# Shaping a nanobody against a Hymenobacter lapidiphilus hydrolase

The target is a hydrolase from Hymenobacter lapidiphilus.

Target sequence: MTPNRHGNYPCPCCGFYTLETPPDNTFDICPVCFWEDDGVQLGNPTYAGGANMLSLEQARQHFAQHGSCEPGMQPHVRRPLADELPD

Starting nanobody, numbered sequentially along the chain: QVQLVESGGGLVQPGGSLRLSCAASGFTFSGSSMNWYRQVPGQGLEWVTSIASDGSTSYADSVKGRFTVSRDNPKSTVSLQMNSLKPEDTGVYYCMAITYTERIRRHWGQGTQVTVSS

This is the structural model for those sequences.
């Protein structure tokens, strides 16, 4: 996994470079979409009910349609910062 | 040592009301986002409502018009007023705080039981 020029790594859900380390069961939460890095859900993209209510596949679709990884998170998200964009 | 303690659960008849409370400590409450979830028997965890630090609210469709979330920053509490309760509202209600210190973190309470039955 390749960081952007600022040393940030992409969130598995939204793709913005919000993570300081590669997603690897860190339980870090992406501030743009609110996906929590659960290694079981990362390894099994159809598995719901981990740290996130939706599976990774469902969360990606929910983000594309609604702007957050799952219901209830929209009030908590923010737009990506300049250093969180891809190169 | 973040602590969240829910209270106010109980047994109520359909159409009744309950007010849940969540007392928070161990973090800067006014800067946090507060949420209510419920675990319904035979179903997974379900988001119910959220209240952001600026007081803006959102609700699941299943509870809109019946439930009202509010926060009291001086008392470090979030409350959930539940009106027109239905049997399908039965479950364990959890308070969840989102804190933004060095990393964004979710913190969960232990839950309070709400039972809506005749």
């Amino acid at each position: 996994m390749t960081p952007n020029r600022h040393g940030n790594y992409p969130c598995p859900c939204c793709g913005f470079y919000t993570l300081e380390t590669p997603p690897d069961n860190t339980f870090d939460i992406c501030p743009v979409c609110f996906w929590e890095d659960d290694g079981v859900q990362l390894g099994n993209p159809t598995y719901a009910g981990g740290a996130n209510m939706l599976s990774l596949e469902q969360a990606r679709q929910h983000f594309a349609q609604h702007g957050s990884c799952e219901p209830g998170m929209q009030p908590h998200v923010r737009r990506p910062l300049a250093d969180e964009l891809p190169d | 040592q973040v602590q969240l303690v829910e209270s106010g659960g109980g047994l109520v008849q359909p159409g009744g009301s309950l007010r849940l409370s969540c007392a928070a400590s161990g973090f800067t409450f006014s800067g946090s986002s507060m949420n209510w979830y419920r675990q319904v028997p035979g179903q997974g965890l379900e988001w119910v409502t959220s209240i952001a630090s600026d007081g803006s609210t959102s609700y699941a469709d299943s509870v809109k018009g019946r439930f009202t979330v509010s926060r009291d920053n001086p008392k470090s509490t979030v409350s959930l007023q539940m009106n027109s309760l239905k049997p399908e509202d039965t479950g364990v209600y959890y308070c969840m705080a989102i804190t933004y210190t060095e990393r964004i973190r979710r913190h969960w309470g232990q839950g309070t039981q709400v039972t809506v039955s005749s």

All structures and binding effects described here are computed, and none is a laboratory measurement.

## Contacts from CDR3 and CDR2

Is the Tyr100→Leu variant predicted to be a poorer binder than the starting design? Yes, a much poorer one. The binder's Tyr100, in CDR3, rests against target Phe34, and with leucine there the complex has no reliable pose. Leucine is hydrophobic too, but it probably cannot replace the broad face of an aromatic ring. The starting design remains the template, the best design so far, on which each variant is built.

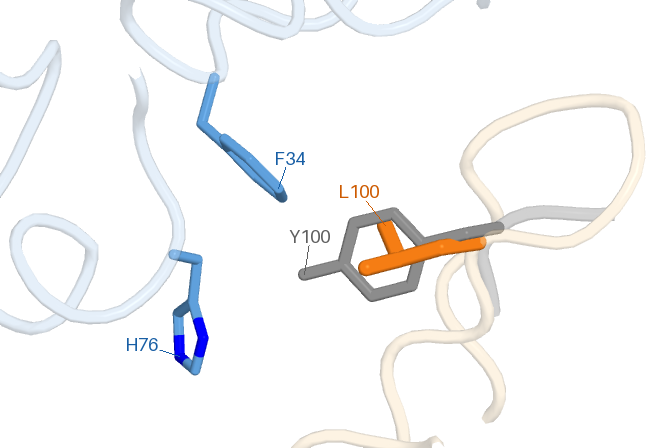
Tyr100→Leu near target Phe34 and His76, with the old side chain in gray, the new one in orange and target residues in blue. The close-ups each come from a single predicted structure, whose polar contacts are dashed; the text goes by what most predictions agree on, which may be fewer bonds.

Does Ser58→Tyr weaken or strengthen predicted binding? It strengthens it. Serine at this CDR2 position only grazes target Pro75, whereas tyrosine packs against it. Aromatic rings pair well with the ring of proline, which likely explains the gain. Tyr58 joins the template.

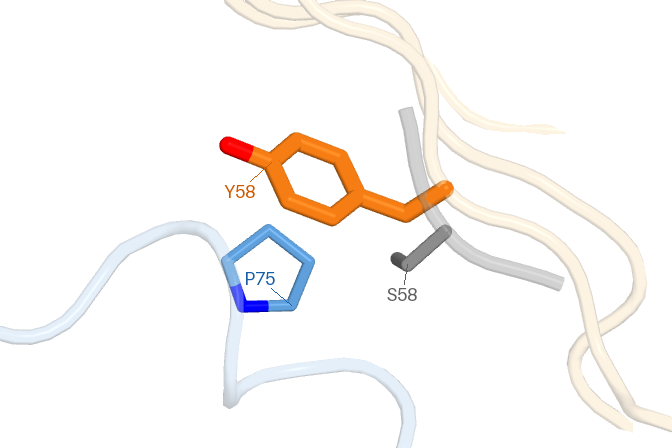
Ser58→Tyr beside target Pro75.

Is the computed effect of Arg105→Ser on affinity positive, negative or null? Negative. In the template, this CDR3 arginine lightly touches target Phe27, Asp28 and Ile29, while serine makes no lasting contact. The arginine formed a salt bridge with Asp28 in the starting design, so its reach and positive charge may matter even when the contact looks faint. Arg105 stays.

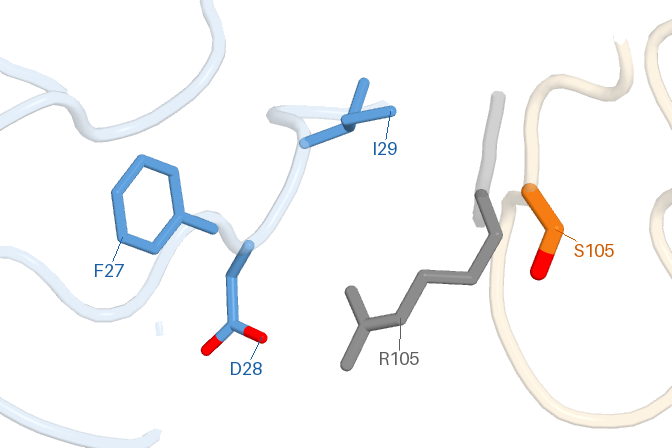
Arg105→Ser with target Phe27, Asp28 and Ile29.

## Around target Pro75 and His76

Would a variant combining Ser33→His, Met96→Val and Ile104→Leu be expected to bind better or worse than the template? Far worse. In CDR1, Ser33's hydrogen bond to target His76 gives way to packing by histidine. In CDR3, Val96 loses methionine's light touch on target Met73, while Leu104 meets the same target Ile29, Pro31 and Phe34 as isoleucine. Elsewhere, the binder's Tyr37 gains a hydrogen bond to target Glu70, and its Arg106 slips off target Ile29. The loss cannot be assigned to any one change, and none is kept.

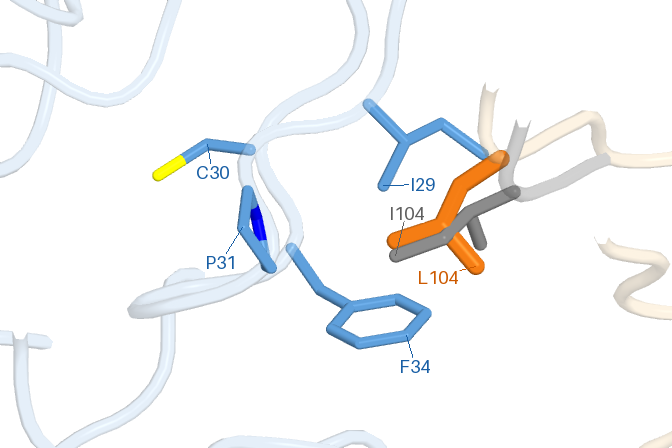
Ile104→Leu among target Ile29, Cys30, Pro31 and Phe34.

Is the Ala52→Leu variant predicted to bind more strongly? Yes, it appears to bind much more strongly. Alanine at this CDR2 position has no steady contact with the target, and leucine just reaches target Pro75 and His76. The binder's framework residue Leu45 also begins to pack against target Met53. The longer side chain may fill a gap and help the nanobody settle, though such modest contacts do not fully explain so large a gain. Leu52 enters the template.

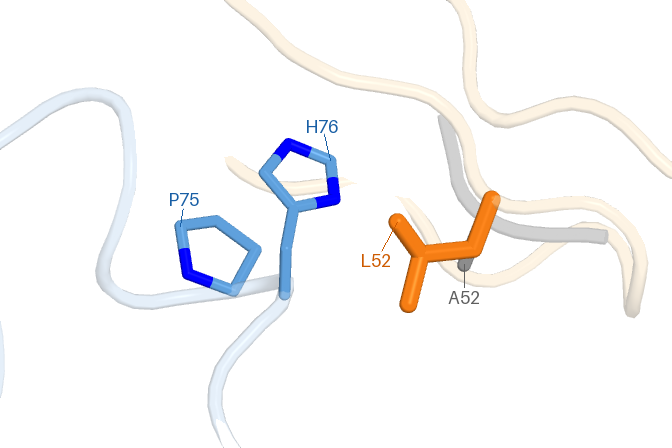
Ala52→Leu next to target Pro75 and His76.

## CDR3 and the surface around target Asp28 and Phe34

Is the Arg103→His variant a poorer binder than the template in the predictions? No, an equivalent one. The CDR3 arginine's salt bridge with target Asp28 becomes a hydrogen bond from histidine. A polar partner for the aspartate seems to be enough here, without a full positive charge. With nothing gained, the template keeps arginine.

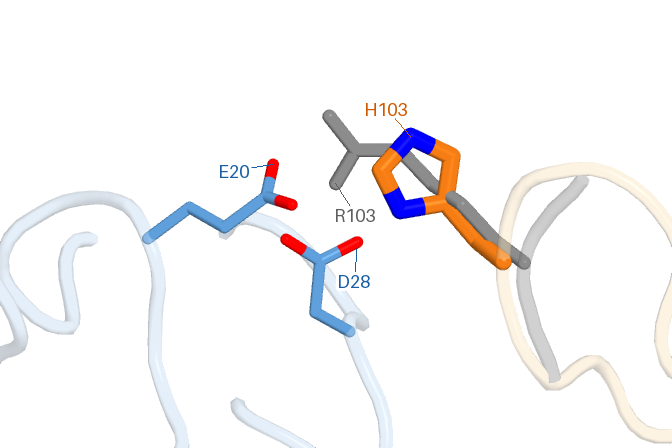
Arg103→His with target Glu20 and Asp28.

Do Ser50→Leu, Tyr100→Gln and Arg106→Tyr together weaken or strengthen modelled binding? They weaken it severely. In the template, Ser50 of CDR2 lies against target Pro75 and Tyr100 against target Phe34. Arg106 of CDR3 packs on target Ile29, hydrogen-bonds to the backbone of target Phe34 and Ala51, and forms a salt bridge with target Glu36. The variant has no dependable pose, so its new contacts cannot be read. Added bulk, a missing ring or a missing charge could each be responsible, and all three changes are dropped.

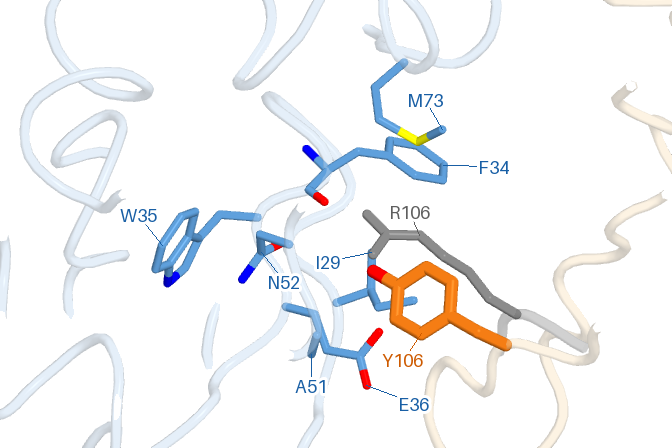
Arg106→Tyr, with the variant laid onto the earlier design's pose, amid target Ile29, Phe34, Trp35, Glu36, Ala51, Asn52 and Met73.

With Tyr58 and Leu52 now in place, is the predicted effect of Tyr100→Leu positive, negative or null? Strongly negative, as before. This time the complex can be read, and leucine makes no steady contact where tyrosine met target Phe34. The binder's Arg105 also loses a salt bridge with target Asp28, suggesting that the tyrosine helps position the rest of the loop. Tyr100 stays.

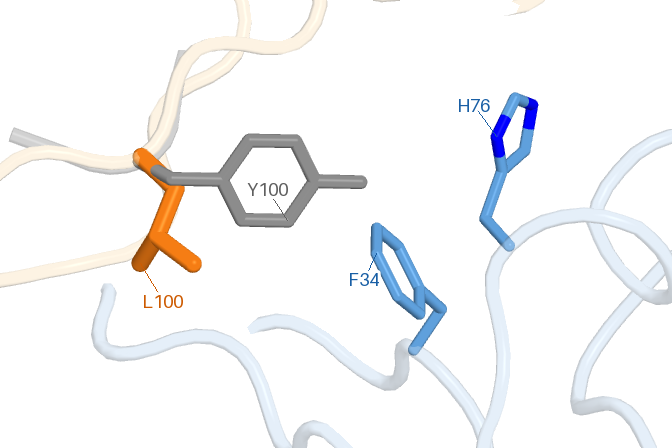
Tyr100→Leu near target Phe34 and His76.

Would a variant with Tyr100→Asp, Ile104→Leu and Arg106→Asn be expected to bind better or worse? Much worse than the template. Asp100 loses touch with the target, while Leu104 preserves the packing on target Ile29, Pro31 and Phe34. Asn106 only brushes target Ile29, Glu36 and Met73, without arginine's salt bridge or backbone hydrogen bonds. The lost contacts point toward positions 100 and 106, although their shares cannot be separated. The template is unchanged.

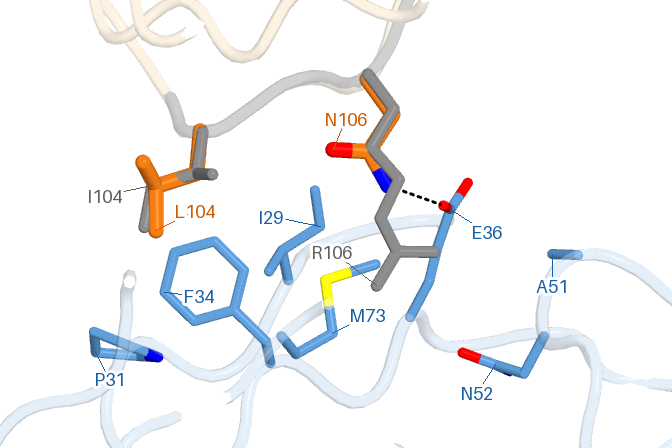
Arg106→Asn and Ile104→Leu with target Ile29, Pro31, Phe34, Glu36, Ala51, Asn52 and Met73.

## Beside target His76

Is the Ser33→Ala variant predicted to bind more strongly? No, it appears comparable. In the present template, Ser33 only skims target His76, and alanine does the same, so the hydroxyl seems dispensable. The binder's Tyr100 also stops packing on target Phe34 at no evident cost, a hint that this contact is not the whole of the tyrosine's role. Ser33 is retained.

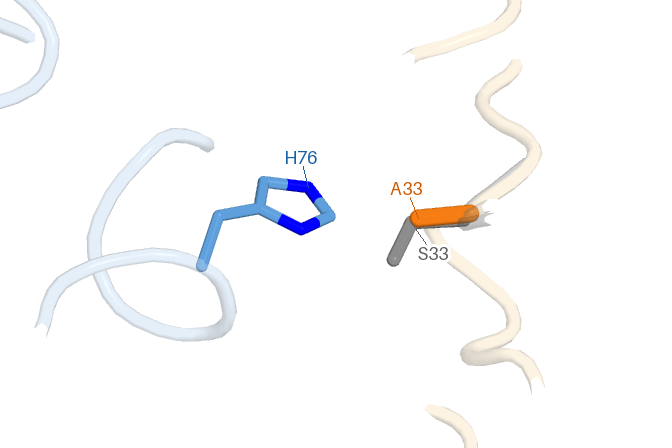
Ser33→Ala beside target His76.

Is the Ile98→Met variant expected to be a poorer binder? Yes, a poorer one. Ile98 of CDR3 packs against target Phe34 and His76. Methionine keeps both and adds target Met73, which the binder's Arg106 now meets as well. The added contacts do not explain the decline, but a flexible methionine may fit less snugly than a compact, branched isoleucine. Ile98 stays.

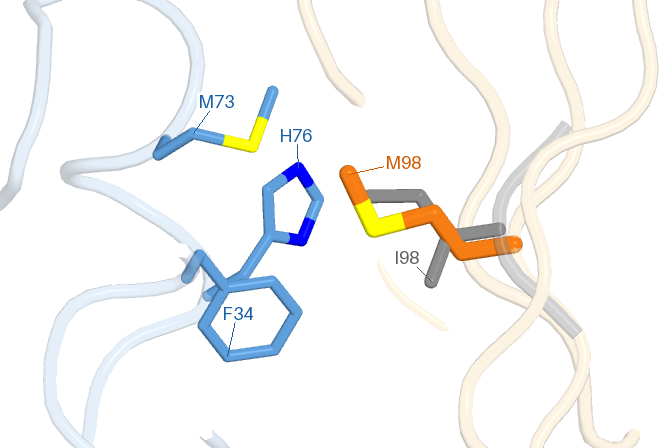
Ile98→Met among target Phe34, Met73 and His76.

## CDR3 and the target's acidic residues

Do Leu52→Phe, Arg103→Ile and Ile104→Val together weaken or strengthen predicted binding? They weaken it greatly, and no credible pose emerges. The variant puts a bulky ring where leucine just reached target Pro75 and His76, removes a polar partner of target Asp28, and shortens the side chain that covered target Ile29, Pro31 and Phe34. Any of these could contribute, and none is carried forward.

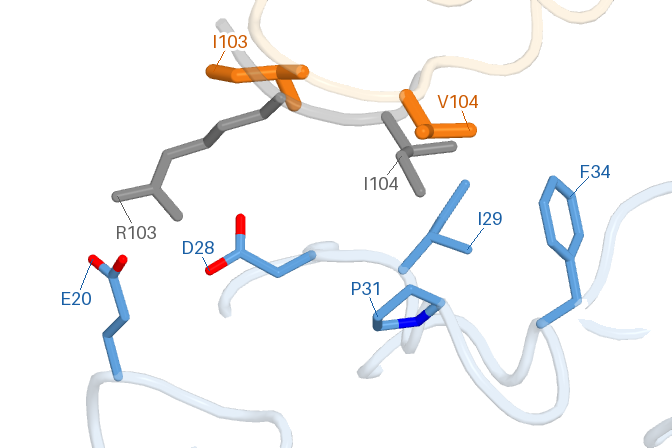
Ile104→Val and Arg103→Ile with target Glu20, Asp28, Ile29, Pro31 and Phe34.

Is the computed effect of Arg106→Phe positive, negative or null? Sharply negative. This change alone leaves the complex without a trustworthy pose. Phenylalanine might pack against target Ile29, but it can neither pair with target Glu36 nor donate hydrogen bonds to the backbone of target Phe34 and Ala51. Arginine's charged tip therefore looks central to anchoring the loop, and it stays.

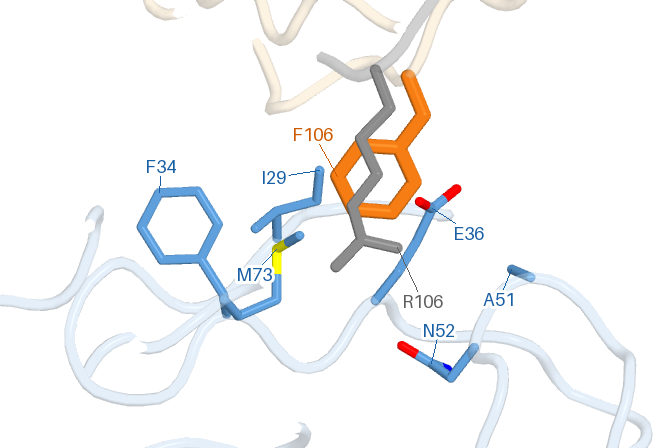
Arg106→Phe, with the variant laid onto the earlier design's pose, amid target Ile29, Phe34, Glu36, Ala51, Asn52 and Met73.

Would a variant with Thr101→Gly, Glu102→Arg and Arg103→His be expected to bind better or worse? Better than the template. Neither threonine nor glycine at 101 holds on to the target. Glu102 has no steady contact either, but arginine in its place forms a salt bridge with target Glu20. His103 again trades a salt bridge with target Asp28 for a hydrogen bond.

Since His103 alone made no difference, the charge reversal beside an acidic surface is a plausible source of the gain. It is not tested separately, however, and glycine may help the loop bend. All three changes pass into the template.

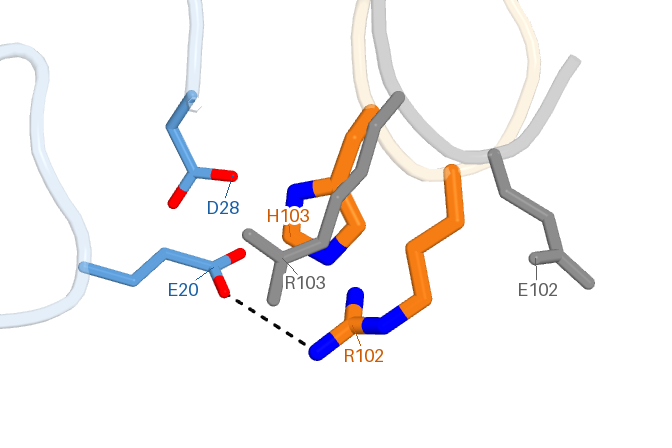
Arg103→His and Glu102→Arg with target Glu20 and Asp28.

## Along the target from Phe34 to Pro75

Is a variant with Tyr58→Gln, Ile98→Leu and Arg106→Ile predicted to bind more strongly? No, it appears to bind far more weakly. Gln58 still packs on target Pro75, and Leu98 on target Phe34 and His76. Ile106 keeps the contact with target Ile29 but loses all of arginine's polar bonds. The binder's Tyr100 also leaves target Phe34, and its Arg105 loses a hydrogen bond to the backbone of target Phe27. The result fits a need for arginine at 106, though the other changes may share the cost. None is kept.

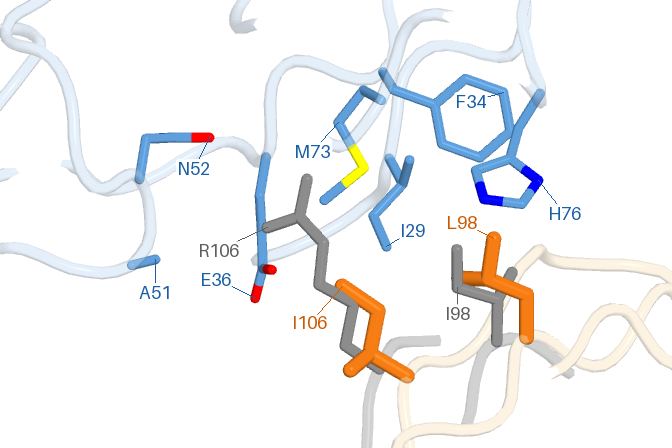
Arg106→Ile and Ile98→Leu with target Ile29, Phe34, Glu36, Ala51, Asn52, Met73 and His76.

Is the Ser50→Glu variant modelled as a poorer binder than the template? Yes, a far poorer one. Serine sits against target Pro75, whereas glutamate hydrogen-bonds to target His76, and the surrounding contacts shift. The binder's Asn35 loses its hydrogen bond to His76, and its Trp47 comes off target Gly72. Its Tyr100 leaves target Phe34 to hydrogen-bond with His76, while its Arg106 now packs on Phe34. A larger, charged side chain probably disrupts a close fit by more than the new bonds repay. Ser50 stays.

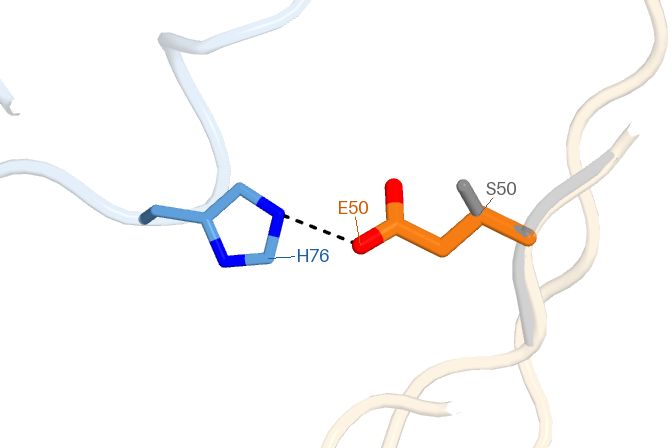
Ser50→Glu beside target His76, with the old binder laid onto the new pose.

## What the target wants

The best design carries Ala52→Leu, Ser58→Tyr, Thr101→Gly, Glu102→Arg and Arg103→His. It is predicted to bind far better than the starting nanobody, with a confidently modelled interface.

Final sequence: QVQLVESGGGLVQPGGSLRLSCAASGFTFSGSSMNWYRQVPGQGLEWVTSILSDGSTYYADSVKGRFTVSRDNPKSTVSLQMNSLKPEDTGVYYCMAITYGRHIRRHWGQGTQVTVSS

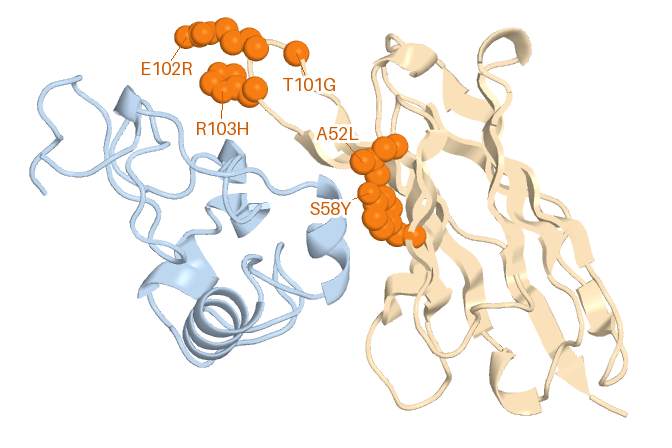
The whole final complex, with the target in pale blue, the binder in pale orange and the side chains that differ from the start as orange spheres.

The predictions favor a CDR3 that meets the target's acidic residues with positive or hydrogen-bonding side chains. Arg106 has the strongest support, pairing with target Glu36 and the nearby backbone. Arg105 and either histidine or arginine at 103 serve target Asp28, while Arg102 reaches target Glu20. Around target Phe34, the preferred side chains are tyrosine at 100 and isoleucine at 98. Ile104 covers the same patch, though it is never changed alone.

Near target Pro75 and His76, the predictions favor an aromatic ring at 58, leucine at 52 and a small serine at 50, while position 33 accepts serine or alanine. The binder's Asn35 hydrogen-bonds to target His76, its Trp47 lies on target Gly72, and its Tyr37, Leu45 and Trp108 pack around target Met53, although none of these is varied.

The predictions argue against replacing Arg106 or Tyr100, shortening Arg105 to serine, and placing glutamate at 50 or methionine at 98. As those last two changes show, a new contact is no guarantee of better predicted binding.